# Mutating a nanobody against a rubrerythrin diiron-binding domain

How do you grip a surface where carboxylates sit right beside greasy side chains? Acids want polar partners and are costly to bury, while their hydrophobic neighbours want to be covered. That was the problem posed by this helix-and-loop site on a bacterial rubrerythrin diiron-binding domain-containing protein.

Target sequence: MGITFNADEIFEMAEEIERNGARFYREAAKKTDDEKTKQLLLDMAAMEDGHLHTFEQMRKELGPKDKAQMVFDPDNESALYLQTMADGRGYEGKVSPTEKLTGKETPQEILKIAVDAEKNSVVFYVGLKDLVPAKAGKDKVENIIREEMGHIANLNKELAALK

Starting binder, a 121-residue nanobody: QVQLVESGGGLVQPGGSLRLSCAASGIDFDIFFMGWYRQAPGKQRELVARSRKTLPDLYADSVKGRFTISRDNDKSTVYLQMNSLKPEDTAVYYCNILIYNTGRFVFLGSWGQGTQVTVSS

A model of the two together, with the target as the first chain:
Amino acid sequence: MGITFNADEIFEMAEEIERNGARFYREAAKKTDDEKTKQLLLDMAAMEDGHLHTFEQMRKELGPKDKAQMVFDPDNESALYLQTMADGRGYEGKVSPTEKLTGKETPQEILKIAVDAEKNSVVFYVGLKDLVPAKAGKDKVENIIREEMGHIANLNKELAALK
Amino acid sequence: QVQLVESGGGLVQPGGSLRLSCAASGIDFDIFFMGWYRQAPGKQRELVARSRKTLPDLYADSVKGRFTISRDNDKSTVYLQMNSLKPEDTAVYYCNILIYNTGRFVFLGSWGQGTQVTVSS
């Protein structure tokens, strides 16, 4: 048995990812003393704001048919893929899903958390891309994926510099 | 640490009403979605209703107009008001929540116990 969402809900989840990402980068920037790194984090936050707006617009363009259709595709397994992202570490997992950041994380820990979060968003958006009709902005999702991959590269460079 | 406790089930005659509650404890996050699923004997679990963060509440077609979902975020509790109950509503009802935590959506549900609703004349 799987968990199902409609396209409206999956875009709302994408919007939440971007909203929380922008907040995370802005909070990280406040804790950063290096002006170059602070500006990089603020630039990433602004990119996340742009992604949020893009997803909001794409959701508004969904038709009633798109909104009514549950995302479940047993023949192609794309619904199982998104389902795994939604509950792969859920109720039965060993990871504590409700652990909150303590505020005592080292810069290294913060950057590793950011890298993991960006990787998760890329995986989520790869699945989301298959739900988007070409005229409704599939290329926009592909561009967002490339930008998130750029964030991963930049964060890994910062992690390497902390050695 | 996270617990979801369903309550409010019982035996009721057709046309009757029940109100289900699901209390979540051990949560220190804004809850993104809260919802109810049900499972009748020999059937798969199905979505009954979902309270969503920015979207209108979602209902299964079979319960629209009869069931109302509501939530109390301060108490981390979701409710399902079930009116005009039919024998077809007989099932074990489960609640779940979806949270977003530091780059991940996490789906939390009580798939073991639930609360039994039986509609019988």

The structures were computed, and the outcomes came from predictions of the interface rather than measured affinities. Numbering runs sequentially along each chain, not by an antibody scheme. Every mutation was on the binder, and each variant was compared with the template, meaning the best design up to that point.

## N101G/T102N

With N101G/T102N, predicted binding deteriorated sharply relative to the template. In CDR3, Asn101 had hydrogen-bonded to the backbone of target Pro97 and Glu99, and Thr102 had rested against target Ile113. The variant could not be placed confidently. Glycine removed a hydrogen-bonding side chain and may have loosened the loop, but neither mutation was tested alone.

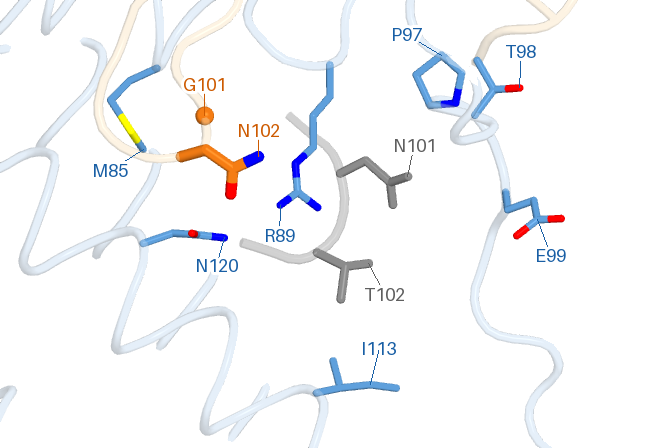
N101G/T102N laid onto the earlier pose near target Pro97, Glu99 and Ile113, with old side chains gray, new ones orange and target residues blue. In every panel, a dashed line is a polar contact in that particular model; some don't hold up in repeat predictions, and the text doesn't count them.

## G103N

G103N was a predicted gain for binding and became the template. Gly103 in CDR3 had offered only a backbone hydrogen bond to target Asn120. Asparagine kept it and added packing against target Asp116 and Ala117. Filling that space plausibly outweighed the contacts that binder Tyr100 and Asn101 gave up.

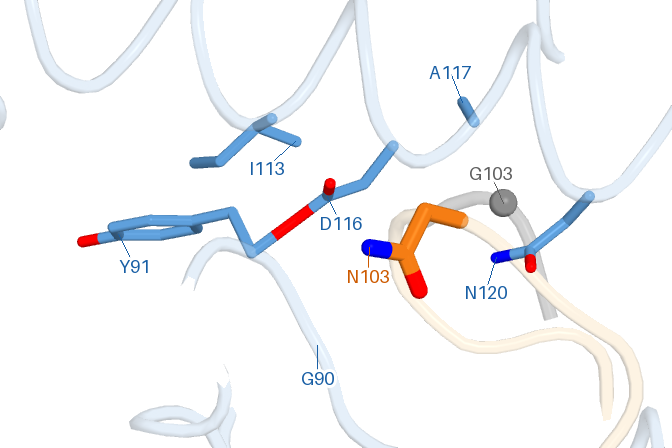
G103N beside target Asp116, Ala117 and Asn120.

## F33K

The predicted call on F33K was greatly reduced binding. Phe33 in CDR1 had covered target Phe5, Glu9, Glu12 and Met13, and with lysine no reliable pose emerged. A positive charge looks attractive near two glutamates, but the position probably needed the ring's broad nonpolar face.

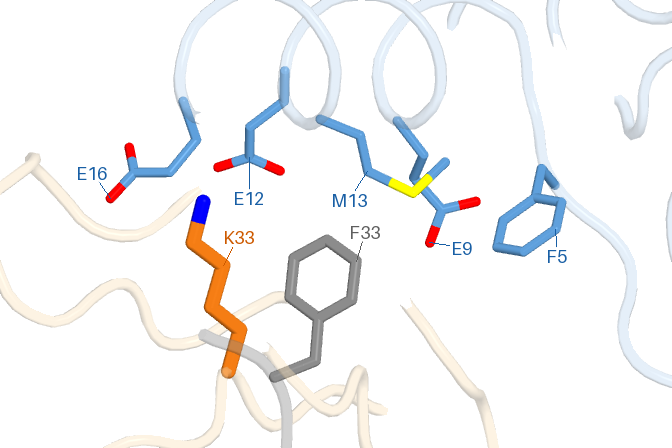
F33K among target Phe5, Glu9, Glu12 and Met13.

## K53R

K53R sent predicted binding far below the template. Lys53 in CDR2 had formed a salt bridge with target Glu16, whereas the arginine variant had no trustworthy placement. Since the charge was preserved, the contacts do not explain so large a drop.

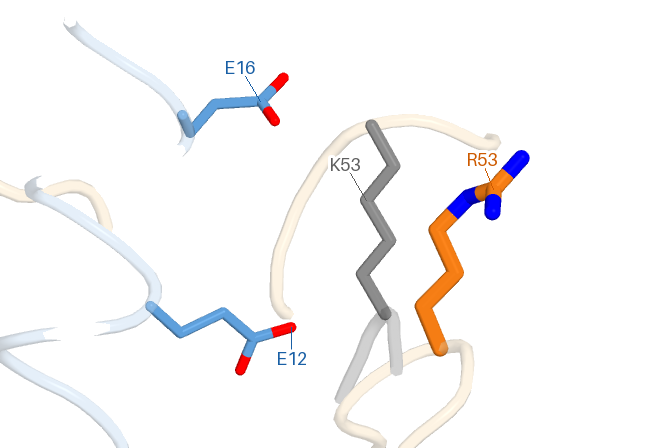
K53R laid onto the earlier pose near target Glu12 and Glu16.

## L55Y/Y100D

For L55Y/Y100D, modelled binding worsened drastically, leaving the pose uncertain. Leu55 in CDR2 had lain against target Asp8, Glu9 and Glu12, and Tyr100 in CDR3 against target Ile17 and Asn20. Aspartate near target Glu16 could have been repelled, or tyrosine could have crowded position 55.

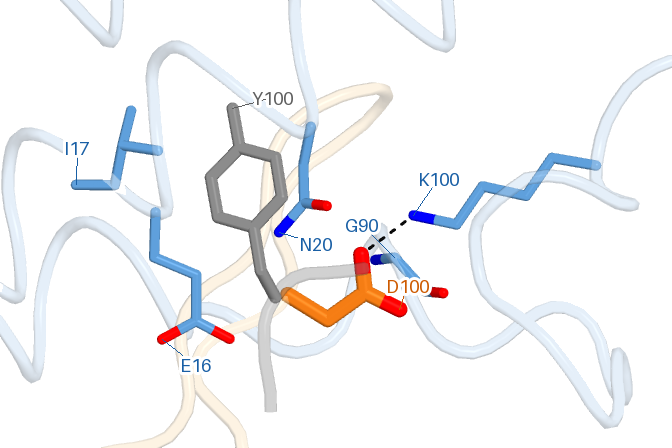
Y100D near target Glu16, Ile17 and Asn20.

## R104F/F105Y

R104F/F105Y was a large predicted loss, and the pose shifted. CDR3 position 104 left target Asn120 for Tyr91, Thr98 and Glu99. Position 105 went from target Met13, Glu16 and Ile17 to Ile17, Gly21 and Ala117. Binder Val2, Asp28 and Phe29 lost packing on the target loop, so the new aromatic contacts may have come at the expense of the wider fit.

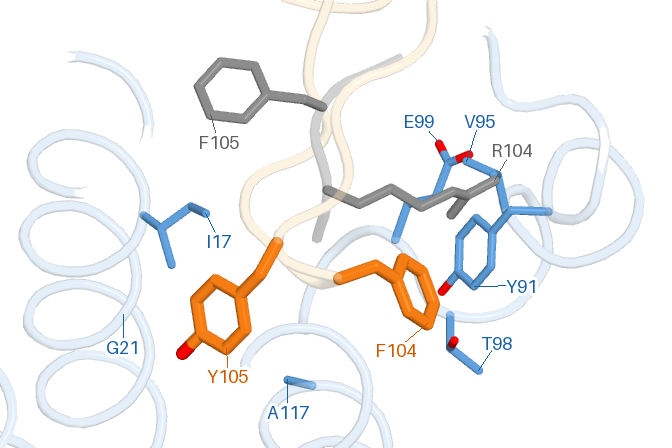
R104F/F105Y, with the old binder laid onto the new pose, near target Ile17, Gly21, Tyr91 and Glu99.

## L108I

The prediction for L108I was essentially no effect on binding, and the template stayed. Both isomers touched target Thr98 from CDR3, suggesting that this contact cared little about where the side chain branched.

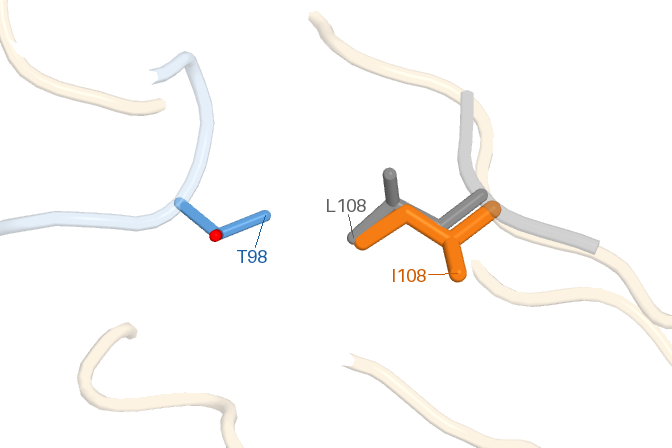
L108I next to target Thr98.

## F29A/N103T

F29A/N103T put predicted binding above the template, and both mutations were carried forward. In CDR1, Phe29 had leaned on target Thr98, Glu99 and Lys100, while alanine made no lasting contact. Thr103 traded asparagine's contacts for a hydrogen bond to the backbone of target Glu99 and packing on target Leu101.

The pose shifted too. In the new template, binder Phe105 sat against target Gly21, Phe24, Ala117 and Glu118, and binder Phe107 covered target Met13, Glu16 and Ile17. This reseating may have been the real benefit, though it cannot be assigned to either mutation.

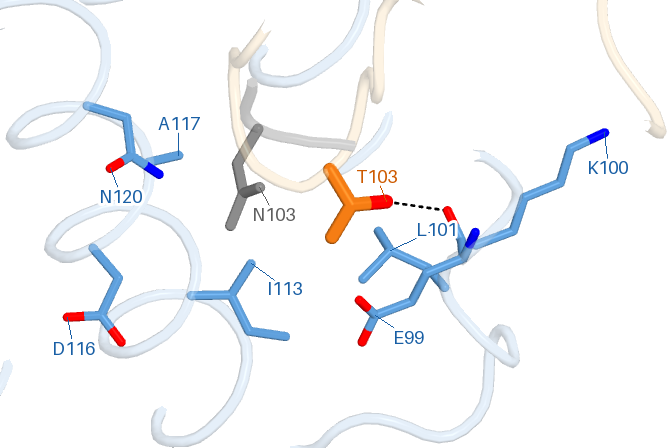
N103T with target Glu99, Leu101, Asp116 and Asn120.

## R50M/F105L

With R50M/F105L, expected binding deteriorated severely. Arg50 in CDR2 had salt-bridged target Glu9, hydrogen-bonded to the backbone of target Thr4 and packed on target Phe5. Methionine kept none of this. Leu105 retained target Phe24 and Ala117 and picked up Asn20, but let go of Gly21 and Glu118. Losing either the polar anchor or the ring could have done the damage.

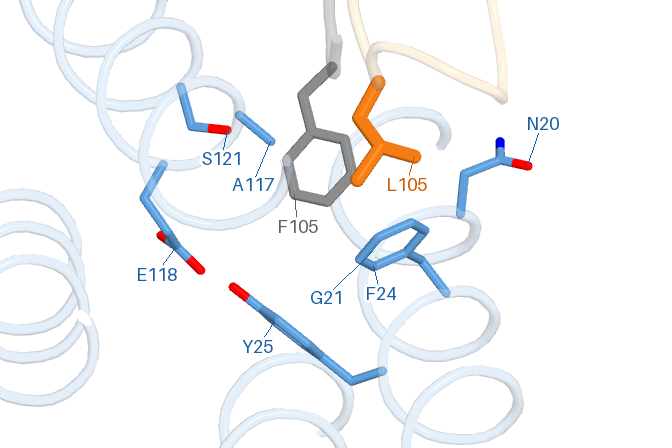
F105L near target Asn20, Gly21, Phe24 and Ala117.

## F107L/L108P

F107L/L108P was a predicted loss for binding. In a shifted pose, Leu107 touched target Ile3 instead of the Met13, Glu16 and Ile17 patch. Leu108 had reached target Tyr91, Val95 and Pro97, but proline found no stable partner. A smaller side chain and a constrained backbone probably combined to unseat this end of CDR3.

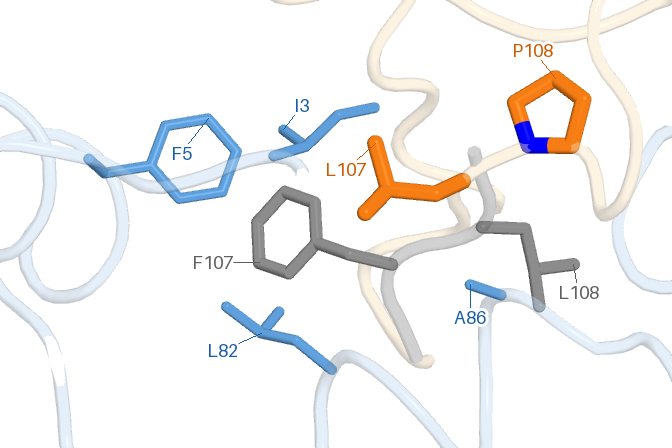
F107L/L108P, with the old binder laid onto the new pose, near target Ile3, Phe5 and Ala86.

## D28T/F32T

The computed verdict on D28T/F32T was much weaker binding. In CDR1, Asp28 had held target Lys100 through a salt bridge and a backbone hydrogen bond, whereas Thr28 bonded to target Thr98. Phe32 had spanned target Glu12, Met13 and Glu16, but Thr32 only touched and hydrogen-bonded to Glu16. The new hydrogen bonds apparently could not repay the lost charge pair and ring.

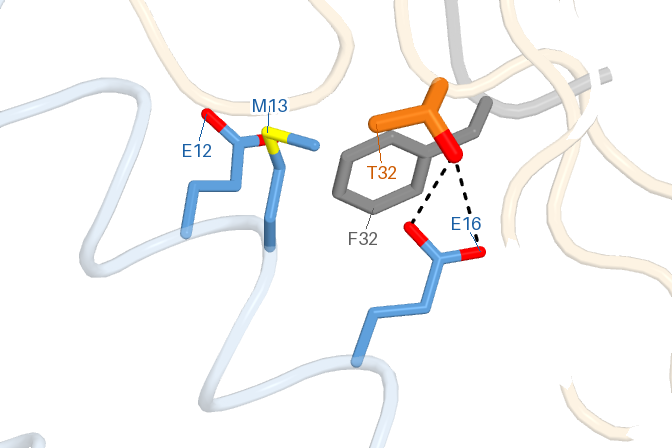
F32T facing target Glu12, Met13 and Glu16.

## Y100S

Y100S took predicted binding down from the template. Tyrosine had packed along target Glu16, Ile17 and Asn20, while serine managed only a hydrogen bond to Asn20. Binder Asp30 also ended up near the like-charged target Glu16. Position 100 seemed to need surface coverage more than a small polar group.

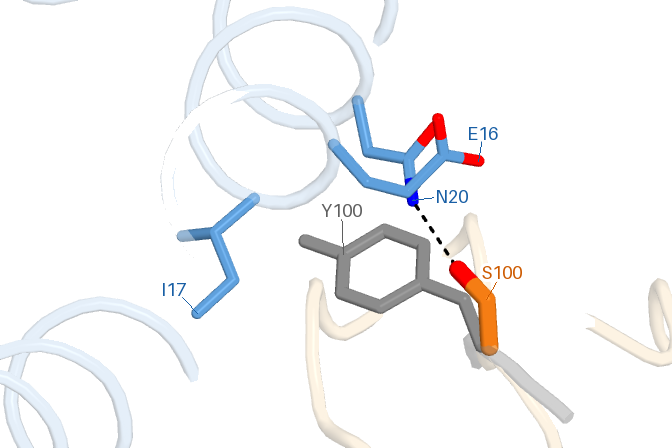
Y100S beside target Glu16, Ile17 and Asn20.

## F105W/V106F

Under F105W/V106F, predicted binding remained about the same, so neither mutation was adopted. Trp105 kept the phenylalanine's contacts and also reached target Tyr25. Phe106 pressed on target Met85 and Asn120, which valine had only grazed. However, binder Thr54, Phe107 and Leu108 each shed a contact, perhaps offsetting the additions.

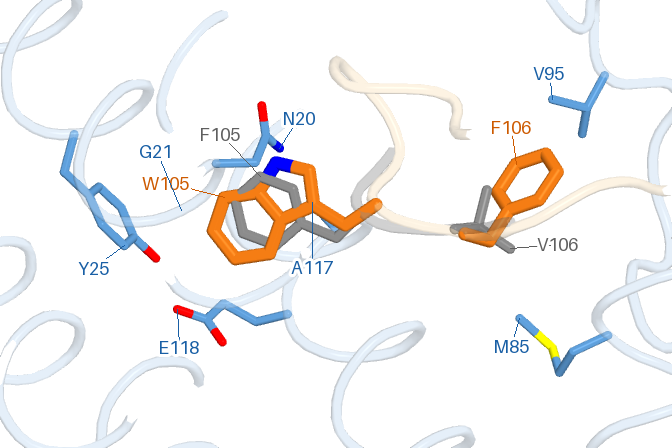
F105W/V106F with target Gly21, Tyr25, Met85 and Ala117.

## F32I

F32I was a loss for modelled binding. Isoleucine kept target Glu16 but missed Glu12 and Met13, and binder Asp30 and Lys53 came close to like charges, target Glu16 and Arg19 respectively. Being hydrophobic was seemingly not enough. As the threonine variant had hinted, the ring's reach probably mattered.

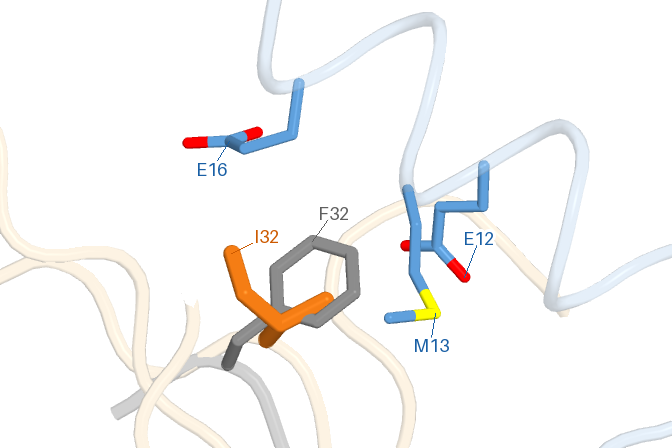
F32I facing target Glu12, Met13 and Glu16.

## T54S/F107Y

The predicted call on T54S/F107Y was sharply reduced binding. Thr54 in CDR2 had both hydrogen-bonded to and packed against target Glu12, which serine scarcely reached. Tyr107 bonded to the backbone of target Met13 and gained Phe124 but lost Glu16, while binder residues 103 to 105 each dropped a contact. The added hydroxyl may have displaced CDR3, though the missing methyl at 54 was also a suspect.

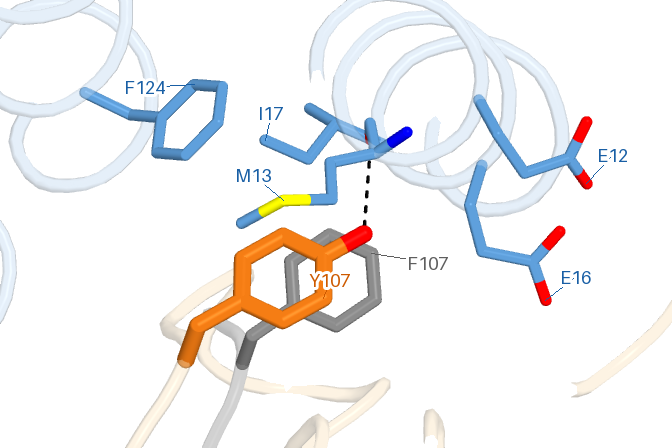
F107Y near target Met13, Glu16, Ile17 and Phe124.

## I99L

I99L left predicted binding level with the template and was not kept. Either side chain at this CDR3 position rested on target Pro97, so a similar aliphatic group seemed to suffice, even though binder Phe105 lost touch with target Glu118.

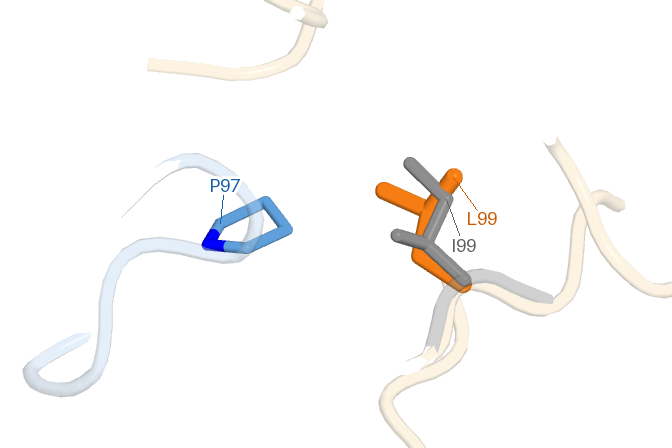
I99L next to target Pro97.

## L98P/Y100F

With L98P/Y100F, computed binding deteriorated greatly and the pose moved. Leu98 in CDR3 had fitted against target Phe5, Met13 and Ala86, and proline held none of them. Phe100 kept only target Glu16. Proline, which restricts the backbone and lacks an amide hydrogen, was the likelier culprit, but this pair could not establish that.

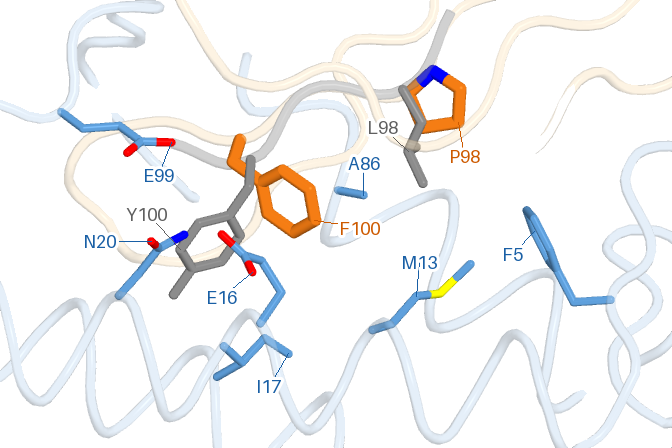
L98P/Y100F with target Phe5, Met13, Glu16 and Ala86.

## Y100F/F105W

Y100F/F105W was a predicted gain for binding and became the template. With Leu98 intact, Phe100 covered target Glu16, Ile17 and Asn20 just as tyrosine had, which strengthened the case against proline in the previous variant. Trp105 added target Tyr25 to its packing, and binder Thr102 gained a backbone hydrogen bond to target Asn20. The larger ring plausibly filled its site better, but tryptophan had been neutral alongside V106F, so the credit belongs to the pair.

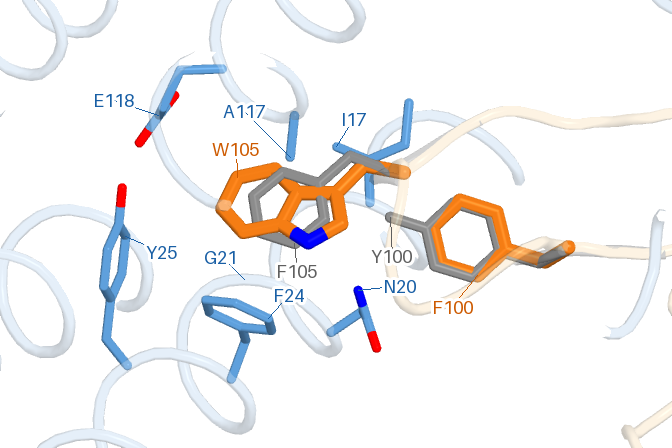
Y100F/F105W with target Ile17, Asn20, Phe24 and Tyr25.

## The overall best design

That last template, F29A/Y100F/G103T/F105W relative to the start, was the best overall. Its predicted binding was far better than the starting nanobody's, and its interface was modelled with confidence.

Final sequence: QVQLVESGGGLVQPGGSLRLSCAASGIDADIFFMGWYRQAPGKQRELVARSRKTLPDLYADSVKGRFTISRDNDKSTVYLQMNSLKPEDTAVYYCNILIFNTTRWVFLGSWGQGTQVTVSS

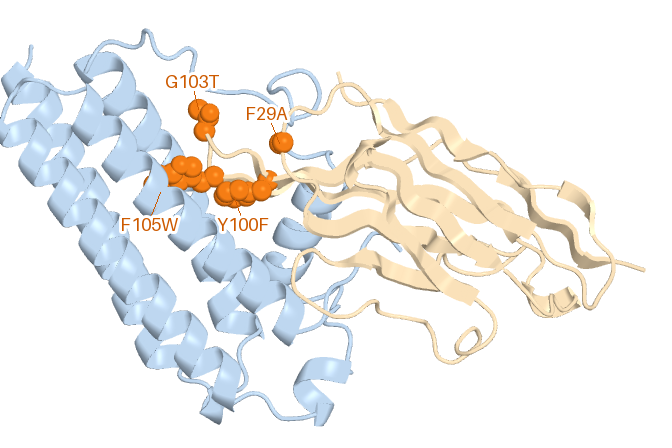
The whole final complex, with the target pale blue, the binder pale orange and the side chains that differ from the start as orange spheres.

## What this target wants from a binder

The predictions favored aromatic cover along the target's helices. Binder Phe32, Phe33, Phe100 and Phe107 covered the stretch from target Phe5 to Asn20, with Leu98 alongside, and a large ring at 105 suited the site between target Gly21, Phe24, Tyr25 and Ala117.

They also favored keeping polar partners for the acids: binder Arg50 and Arg52 for target Glu9, Thr54 for Glu12, and Lys53 for Glu16. On the loop side, binder Asp28, Asn101 and Thr103 supplied hydrogen bonds, and Arg104 paired with target Glu99. Several of these were changed only in pairs, and Arg52 never, so their individual worth is less certain. Leucine and isoleucine looked interchangeable at 99 and, in the earlier pose, at 108.

The predictions argued against shrinking the rings at 32 and 100, putting a charge at 33 and, more tentatively, placing proline at 98 or 108. Even lysine to arginine at 53 was strongly disfavored. What they rewarded was a better fit of CDR3 with the CDR2 salt bridges left in place.